# An antibody Fv against a Solobacterium phage protein

The target is a phage protein from Solobacterium, possibly a single domain of it. The site spans a helix and the strands and loops beside it.

Target sequence: MHERRKGMVQVKVTQDYFDRERDKLMNVDDQFECSQERAELLTMFGVVKIVREDEEIIEETEVTAEE

Starting Fv: VH: QVQLPESGPRLVKPSETLSLTCSVSGEFDPGLLYLWTWIRQHPGKGLEWIGNINQGGTTYYSPSLKTRLTISIDTSKNQFYLRLNSATAADTAVYYCARYSFDLYLEPSEPDFTVVWGQGTTVTVSS VL: DIVMTQSPLSLPVTPGEPASISCRSSQSLLDLDDNSNFDWYLQKPGQSPQLLIYLTSNRFSGVPDRFSGSGSGTYFTLKISRVEAEDVGVYYCMQVLHSTNTFGQGTKVEIK

Predicted starting complex, target first:
Amino acid sequence: MHERRKGMVQVKVTQDYFDRERDKLMNVDDQFECSQERAELLTMFGVVKIVREDEEIIEETEVTAEE
Amino acid sequence: QVQLPESGPRLVKPSETLSLTCSVSGEFDPGLLYLWTWIRQHPGKGLEWIGNINQGGTTYYSPSLKTRLTISIDTSKNQFYLRLNSATAADTAVYYCARYSFDLYLEPSEPDFTVVWGQGTTVTVSS
Amino acid sequence: DIVMTQSPLSLPVTPGEPASISCRSSQSLLDLDDNSNFDWYLQKPGQSPQLLIYLTSNRFSGVPDRFSGSGSGTYFTLKISRVEAEDVGVYYCMQVLHSTNTFGQGTKVEIK
């Protein structure tokens, strides 16, 4: 899927933040597409994570990580 | 211009805790995202990344330091902190703080990413 | 741990000539689970470090276009098309992972 659209990835919001590009408050669990470059910056700043296709399907698992 | 003075004791005894404060001048802009970083530079050597704390409050630490390292922030005081336990002579260095900011502004021809550095403070670990 | 190895460690230059610095990571940045980024920094004599290039090839604000970055995987390059006297200092590559960052050991650029 994403290999045909270079640089576009799906992200999921992990911390509420105001998105000036979209002129709106993004809430935890909101999802959107953006460039790989932008997704990496937003991840570095701690407000999103990049969603892989399998994670998108099972995003609300009841089991947390081992640690 | 935003400034990031580092402060704290310049001489630390072995086995004691190295503690530094980075004070960020200027206003917090709720339209920006921030990332706060510590790095250091040993005498005559290159740069070493210590760790950072991001907007979500998550800390990430250099693997070699993580067992002794705490980074924290007080956004109401616009200050962030470095605490390195059990200091040794190998921790002697110039310590720099830095703040990265990400402006989500849409103009594609302008950078929406900035970084500001402190001037550095020398900490010596010696008996 | 990721190790970033720079080459050369010392680079004497003549002003007006091109210069090239390479950086090799111990693991492919494309194979890591964390999102990865690659930066170049310059520390001029007596100054704090300054960002030159981020995300492999993007020049930071105010950086002259004689600086360019490229690379992928395990091998990254910074090029200066025409070195100027003000370009002296120590250049560092840095691996930027979501969870950790690692500097190379530095390349000292100085006038012959």

Every structure and binding effect here is a computed estimate, and none has been measured. Numbering runs sequentially along each chain. Binder residues carry a VH or VL label, and unlabelled residues are the target's.

At the start, VH CDR3 lies across Arg38, Leu41, Leu42 and Phe45 of the helix and reaches Arg20, while VL meets Glu37, Glu40 and Thr43. Each step is compared with the parent sequence, the best design up to that point.

## 1. VL Leu97→Gly

This CDR3 leucine has no stable contact with the target. With glycine in place, predicted binding rises sharply, and the swap is kept.

The glycine only grazes Thr43, but VH Asn54 gains a hydrogen bond to Gln15, and VL Asn35 one to the Ile50 backbone. Removing the side chain may let the Fv settle differently.

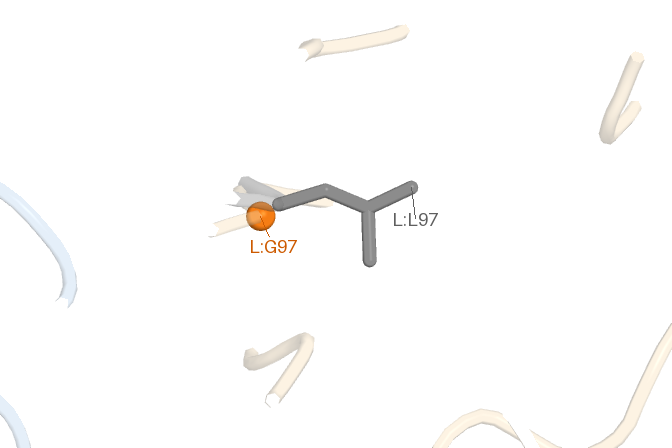
VL Leu97→Gly, old binder overlaid on the new pose, with old side chains gray, new ones orange and target residues blue, though none is near enough to draw here. In every panel, a dashed line is a polar contact in that particular model; the discussion ignores those that don't recur across predictions.

## 2. VH Tyr34→Arg/Asn54→Val/Leu104→Trp and VL Leu55→Gly

VH Tyr34 brushes Phe45, VH Asn54 bonds to Gln15, VH Leu104 rests against Tyr17, Asp19 and Leu42, and VL Leu55 covers Glu40 and Leu41. The prediction flags a large affinity loss, so the parent stands.

No reliable binding mode emerges. Disturbing several contacts at once may be too much, but no single swap can be blamed.

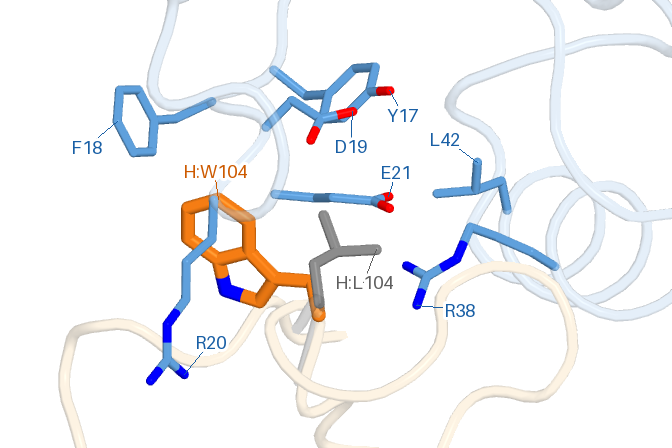
VH Leu104→Trp, overlaid on the parent's pose, near Tyr17, Asp19, Arg38 and Leu42.

## 3. VH Phe113→Ser and VL Asp34→Tyr/Leu55→Met/Asn58→Tyr

VH Phe113 (CDR3) sits against Met44 and Phe45, and VL Leu55 (CDR2) against Glu40 and Leu41. VL Asp34 skims Thr43 and Lys49, and VL Asn58 skims Glu37. Owing to these swaps, the modelled complex weakens, and they are dropped.

The Fv shifts, and none of the new residues holds a contact. Lost hydrophobic cover on the helix is a plausible cause.

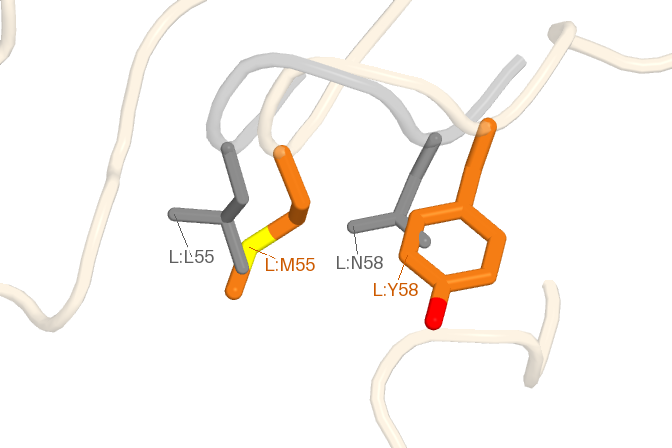
VL Leu55→Met/Asn58→Tyr, old binder overlaid on the new pose, with no target residue near enough to draw.

## 4. VH Gly31→Arg/Phe102→Leu/Pro111→Asp

VH Gly31 (CDR1) just reaches Arg20. In CDR3, VH Phe102 lies on Leu41, Leu42 and Phe45, while VH Pro111 has no lasting contact. In this variant the predicted interaction is strengthened, and it becomes the parent.

The leucine keeps Leu41 and Phe45, and the arginine lies against Arg20 despite their like charges. The new aspartate makes no stable contact, but neighbouring VH Asp112 forms a salt bridge with Arg38. Which swap helps is unresolved.

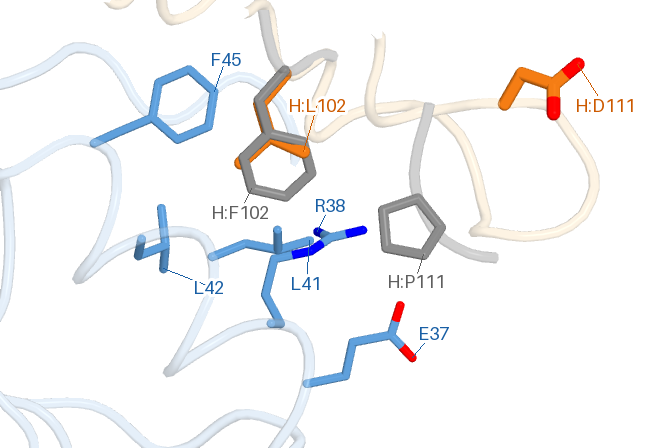
VH Phe102→Leu/Pro111→Asp with Glu37, Arg38, Leu41, Leu42 and Phe45.

## 5. VH Ser101→Thr/Tyr105→Ala and VL Asn37→Phe/Phe38→Tyr

In VH CDR3, Ser101 grazes Phe45 and Tyr105 leans on Arg20. In VL CDR1, Asn37 brushes Glu40 and Phe38 has no stable contact. I read the prediction as a gain for binding, and all four swaps carry forward.

VL Phe37 now lies over Glu40 and Thr43, VH Tyr100 picks up Met44, and the small alanine still meets Arg20. Broader cover of the helix may explain the combined gain.

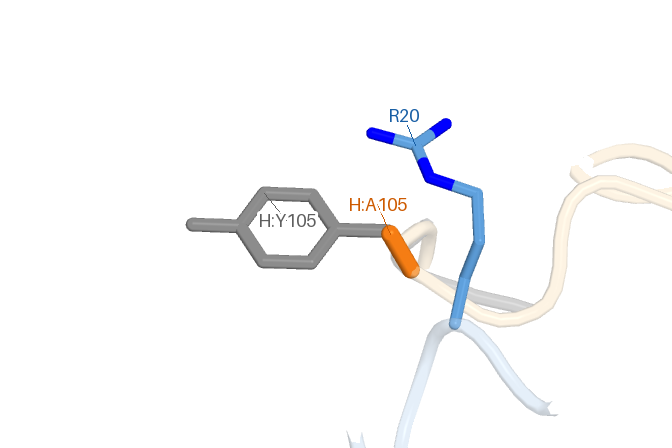
VH Tyr105→Ala beside Arg20.

## 6. VH Tyr34→Met/Leu106→Thr and VL Asp34→Phe

VH Tyr34 skims Phe45, the VH Leu106 backbone bonds to Arg38, and VL Asp34 now forms a salt bridge with Arg52. Relative to the parent, this variant reduces predicted binding and is set aside.

The methionine still skims Phe45, the threonine just reaches Glu21, and the phenylalanine meets Glu55. Trading a charge pair for a ring beside an acid may contribute.

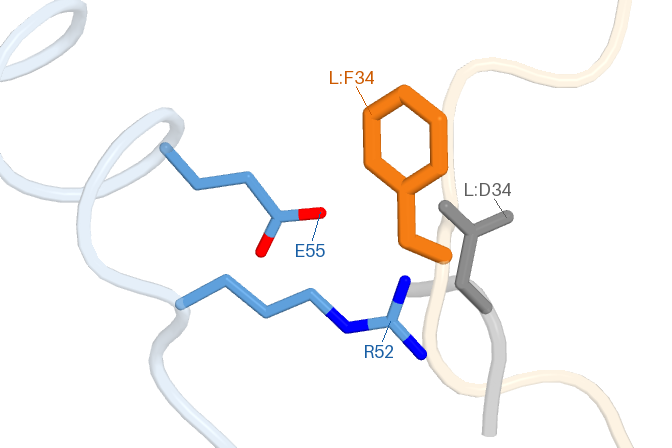
VL Asp34→Phe with Arg52 and Glu55.

## 7. VH Phe113→His

The phenylalanine spans Leu41, Met44 and Phe45. With histidine in place, predicted binding falls, and the parent stays.

Histidine retains only Leu41. A smaller, more polar ring probably suits this greasy patch less well.

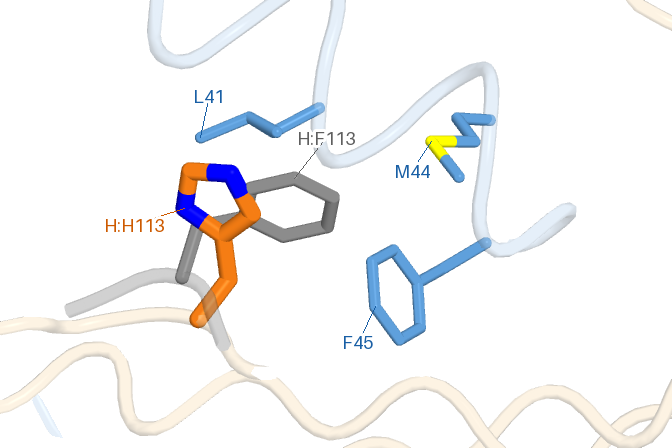
VH Phe113→His with Leu41, Met44 and Phe45.

## 8. VL His98→Asp/Asn101→Phe

Neither CDR3 residue holds a contact in the parent. The prediction flags an affinity gain, and the pair is adopted.

VL Phe101 settles against Met44, as does VL Phe37, while the aspartate only brushes Thr43. Aromatic rings pair well with methionine, which is a likely explanation, though the two swaps are not tested separately.

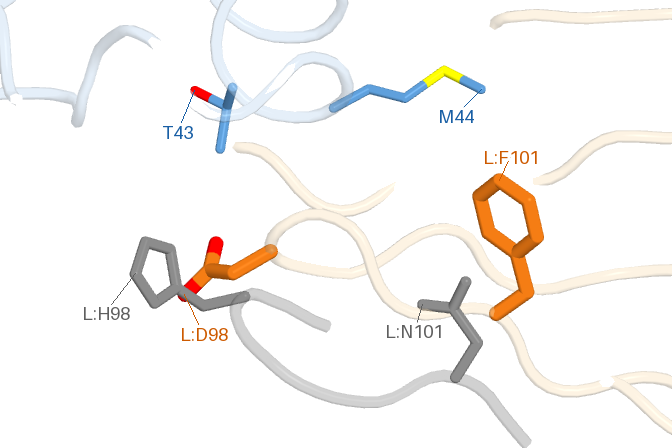
VL His98→Asp/Asn101→Phe with Thr43 and Met44.

## 9. VH Arg31→Tyr/Leu33→Pro/Asp103→Gly and VL Phe101→Leu

VH Arg31 touches Phe18 and Arg20, and VH Leu33 nestles among Tyr17, Phe45 and Val47. VH Asp103 forms a salt bridge with Arg20, and VL Phe101 covers Met44. Owing to these swaps, the modelled complex weakens greatly, and the parent stands.

The Fv can no longer be placed with confidence. Proline may distort CDR1 while glycine removes a charge pair, but their effects cannot be separated.

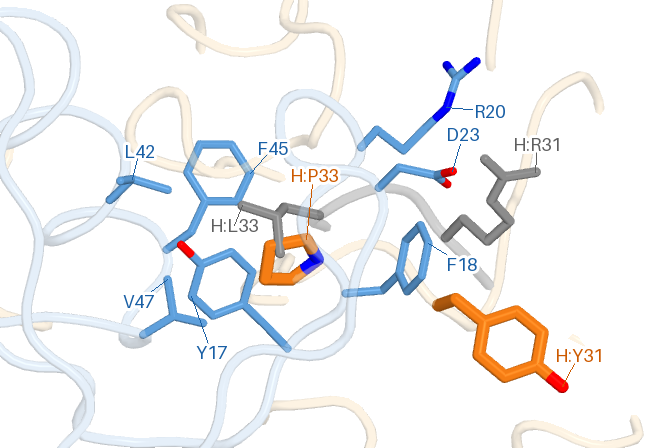
VH Arg31→Tyr/Leu33→Pro, overlaid on the parent's pose, near Tyr17, Phe18, Arg20, Phe45 and Val47.

## 10. VH Phe113→Ile and VL Ser99→Leu/Phe101→Tyr

VH Phe113 covers Leu41, Met44 and Phe45, and VL Phe101 covers Met44. VL Ser99 hydrogen-bonds to the backbone of Thr43, Met44 and Gly46. In this variant the predicted interaction is weakened, so it is dropped.

Isoleucine gives up Leu41, tyrosine only skims Met44, and leucine lacks the hydroxyl that bonds to the end of the helix. Any of these could matter.

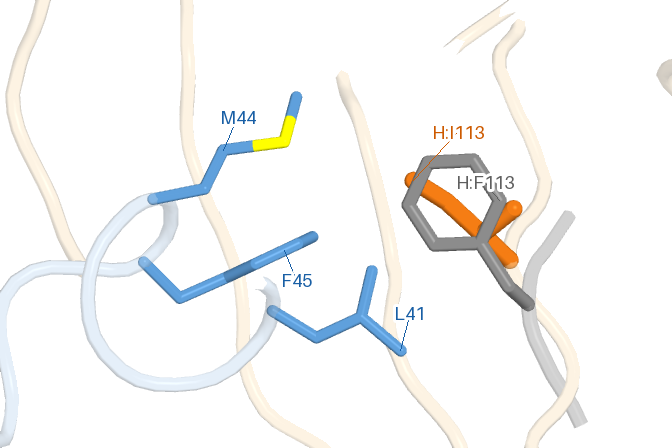
VH Phe113→Ile with Leu41, Met44 and Phe45.

## 11. VL Asn58→Lys

This CDR2 asparagine grazes Glu37. I read the swap as a non-event for predicted binding, and the parent is retained.

Lysine does form a salt bridge with Glu37. At the edge of the interface, competition from water may cancel its benefit.

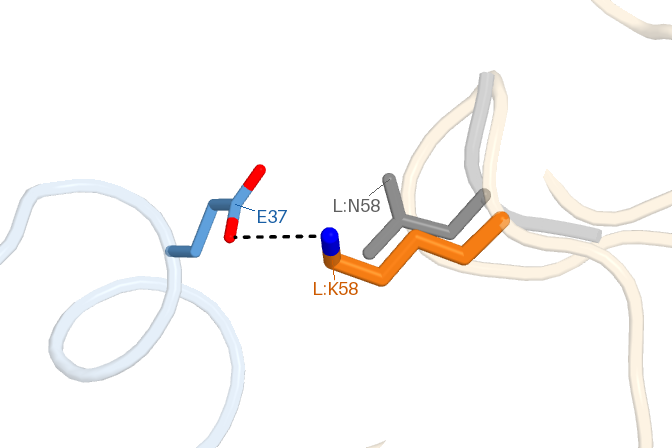
VL Asn58→Lys beside Glu37.

## 12. VH Arg31→Leu/Gln55→Thr and VL Asn58→His

VH Arg31 lies against Phe18 and Arg20. VH Gln55 (CDR2) lightly touches Gln15, Tyr17 and Val47, and VL Asn58 brushes Glu37. Relative to the parent, this variant greatly reduces predicted binding and is discarded.

The leucine meets Leu25 and makes a backbone bond with Phe18, while the other two new residues hold no contact. VH CDR3 loses some packing against Asp19 and Arg20, though the contacts hardly explain so large a drop.

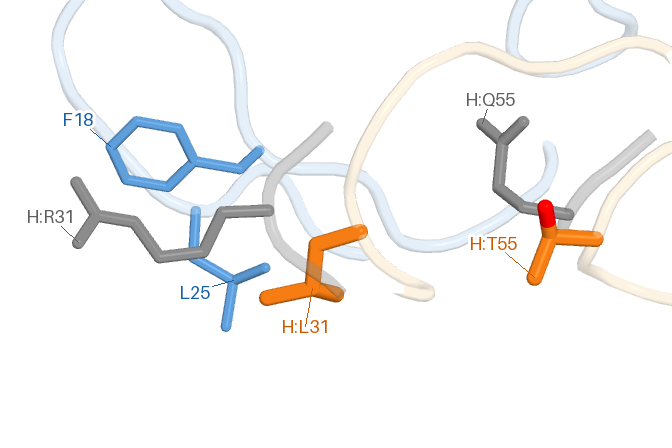
VH Arg31→Leu/Gln55→Thr, old binder overlaid on the new pose, with Phe18 and Leu25.

## 13. VH Tyr60→His/Leu104→Trp and VL Asp98→Leu

VH Tyr60 skims Gly46, VH Leu104 fits among Asp19, Arg38 and Leu42, and VL Asp98 brushes Thr43. With these swaps in place, predicted binding falls steeply, and the parent stays.

Tryptophan keeps the leucine's partners and adds Arg20, but the Fv shifts, and VH Asp103 and VH Ala105 stop packing against Arg20. The ring may be too bulky. Step 2 agrees, although neither step isolates it.

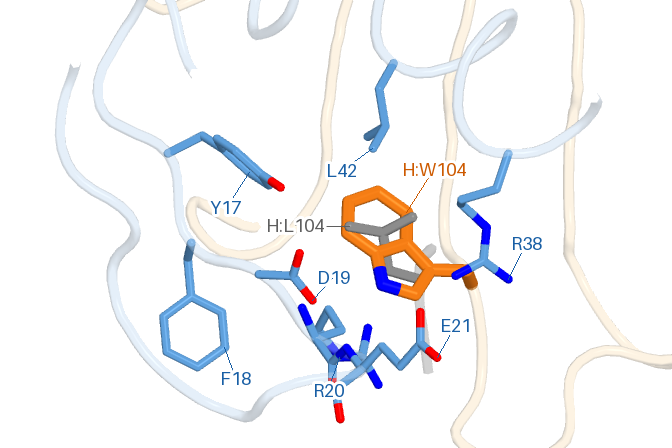
VH Leu104→Trp with Asp19, Arg20, Arg38 and Leu42.

## 14. VH Leu33→Tyr

This CDR1 leucine contacts Tyr17, Phe45 and Val47. The prediction flags an affinity loss, and the swap is not kept.

Tyrosine bonds to the Phe18 backbone but loses Val47, and packing around Asp19 and Arg20 loosens. A compact aliphatic side chain seems to fit better.

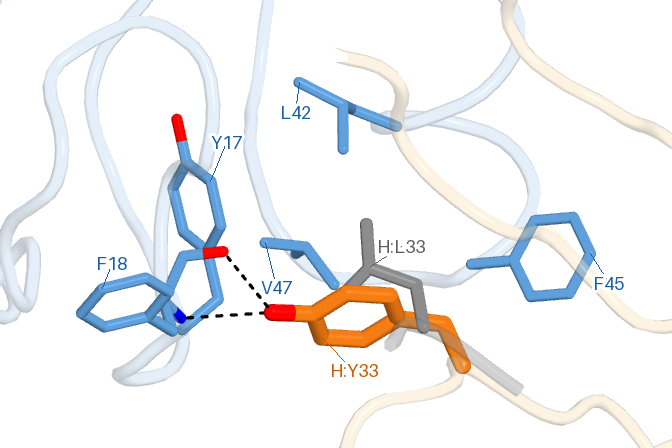
VH Leu33→Tyr with Tyr17, Phe18, Leu42, Phe45 and Val47.

## 15. VL Leu55→Asn

The leucine lies along Glu37, Glu40 and Leu41. Owing to this swap, the modelled complex weakens, and the parent stands.

Asparagine holds no contact, and VH Asn54 loses its bond to Gln15. Despite the nearby acids, this position appears to need leucine's shape and nonpolar surface.

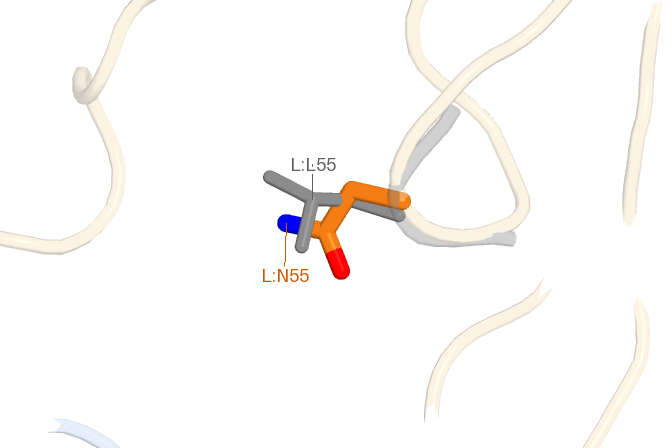
VL Leu55→Asn, old binder overlaid on the new pose, with no target residue near enough to draw.

## The best design

The best design comes from step 8 and combines the swaps of steps 1, 4, 5 and 8. Its modelled interface is confident, and its predicted binding is far better than at the start.

Final Fv: VH: QVQLPESGPRLVKPSETLSLTCSVSGEFDPRLLYLWTWIRQHPGKGLEWIGNINQGGTTYYSPSLKTRLTISIDTSKNQFYLRLNSATAADTAVYYCARYTLDLALEPSEDDFTVVWGQGTTVTVSS VL: DIVMTQSPLSLPVTPGEPASISCRSSQSLLDLDDNSFYDWYLQKPGQSPQLLIYLTSNRFSGVPDRFSGSGSGTYFTLKISRVEAEDVGVYYCMQVGDSTFTFGQGTKVEIK

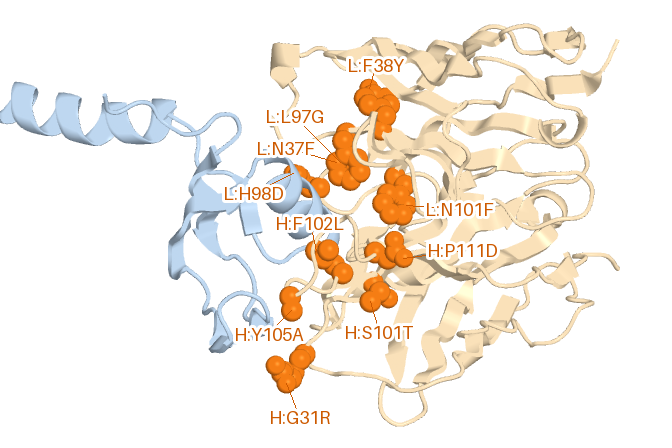
The final complex, with the target pale blue, the binder pale orange and side chains that differ from the start as orange spheres.

## What the predictions favor

The predictions favor close hydrophobic cover of Leu41, Met44 and Phe45. Single swaps support phenylalanine at VH 113, leucine at VH 33 and leucine at VL 55. VH Leu102 and the rings of VL Phe37 and VL Phe101 extend that cover, though each arrives with other swaps. Glycine at VL 97 is the only gain traced to one swap.

Around this core, the favored design pairs VH Asp103 with Arg20, VH Asn54 with Gln15, and VL Ser99 with the backbone at the end of the helix.

Avoid histidine at VH 113, asparagine at VL 55 and tyrosine at VH 33, and be wary of tryptophan at VH 104. An added salt bridge to Glu37 brings no predicted gain, and new contacts elsewhere do not appear to make up for disturbing the core.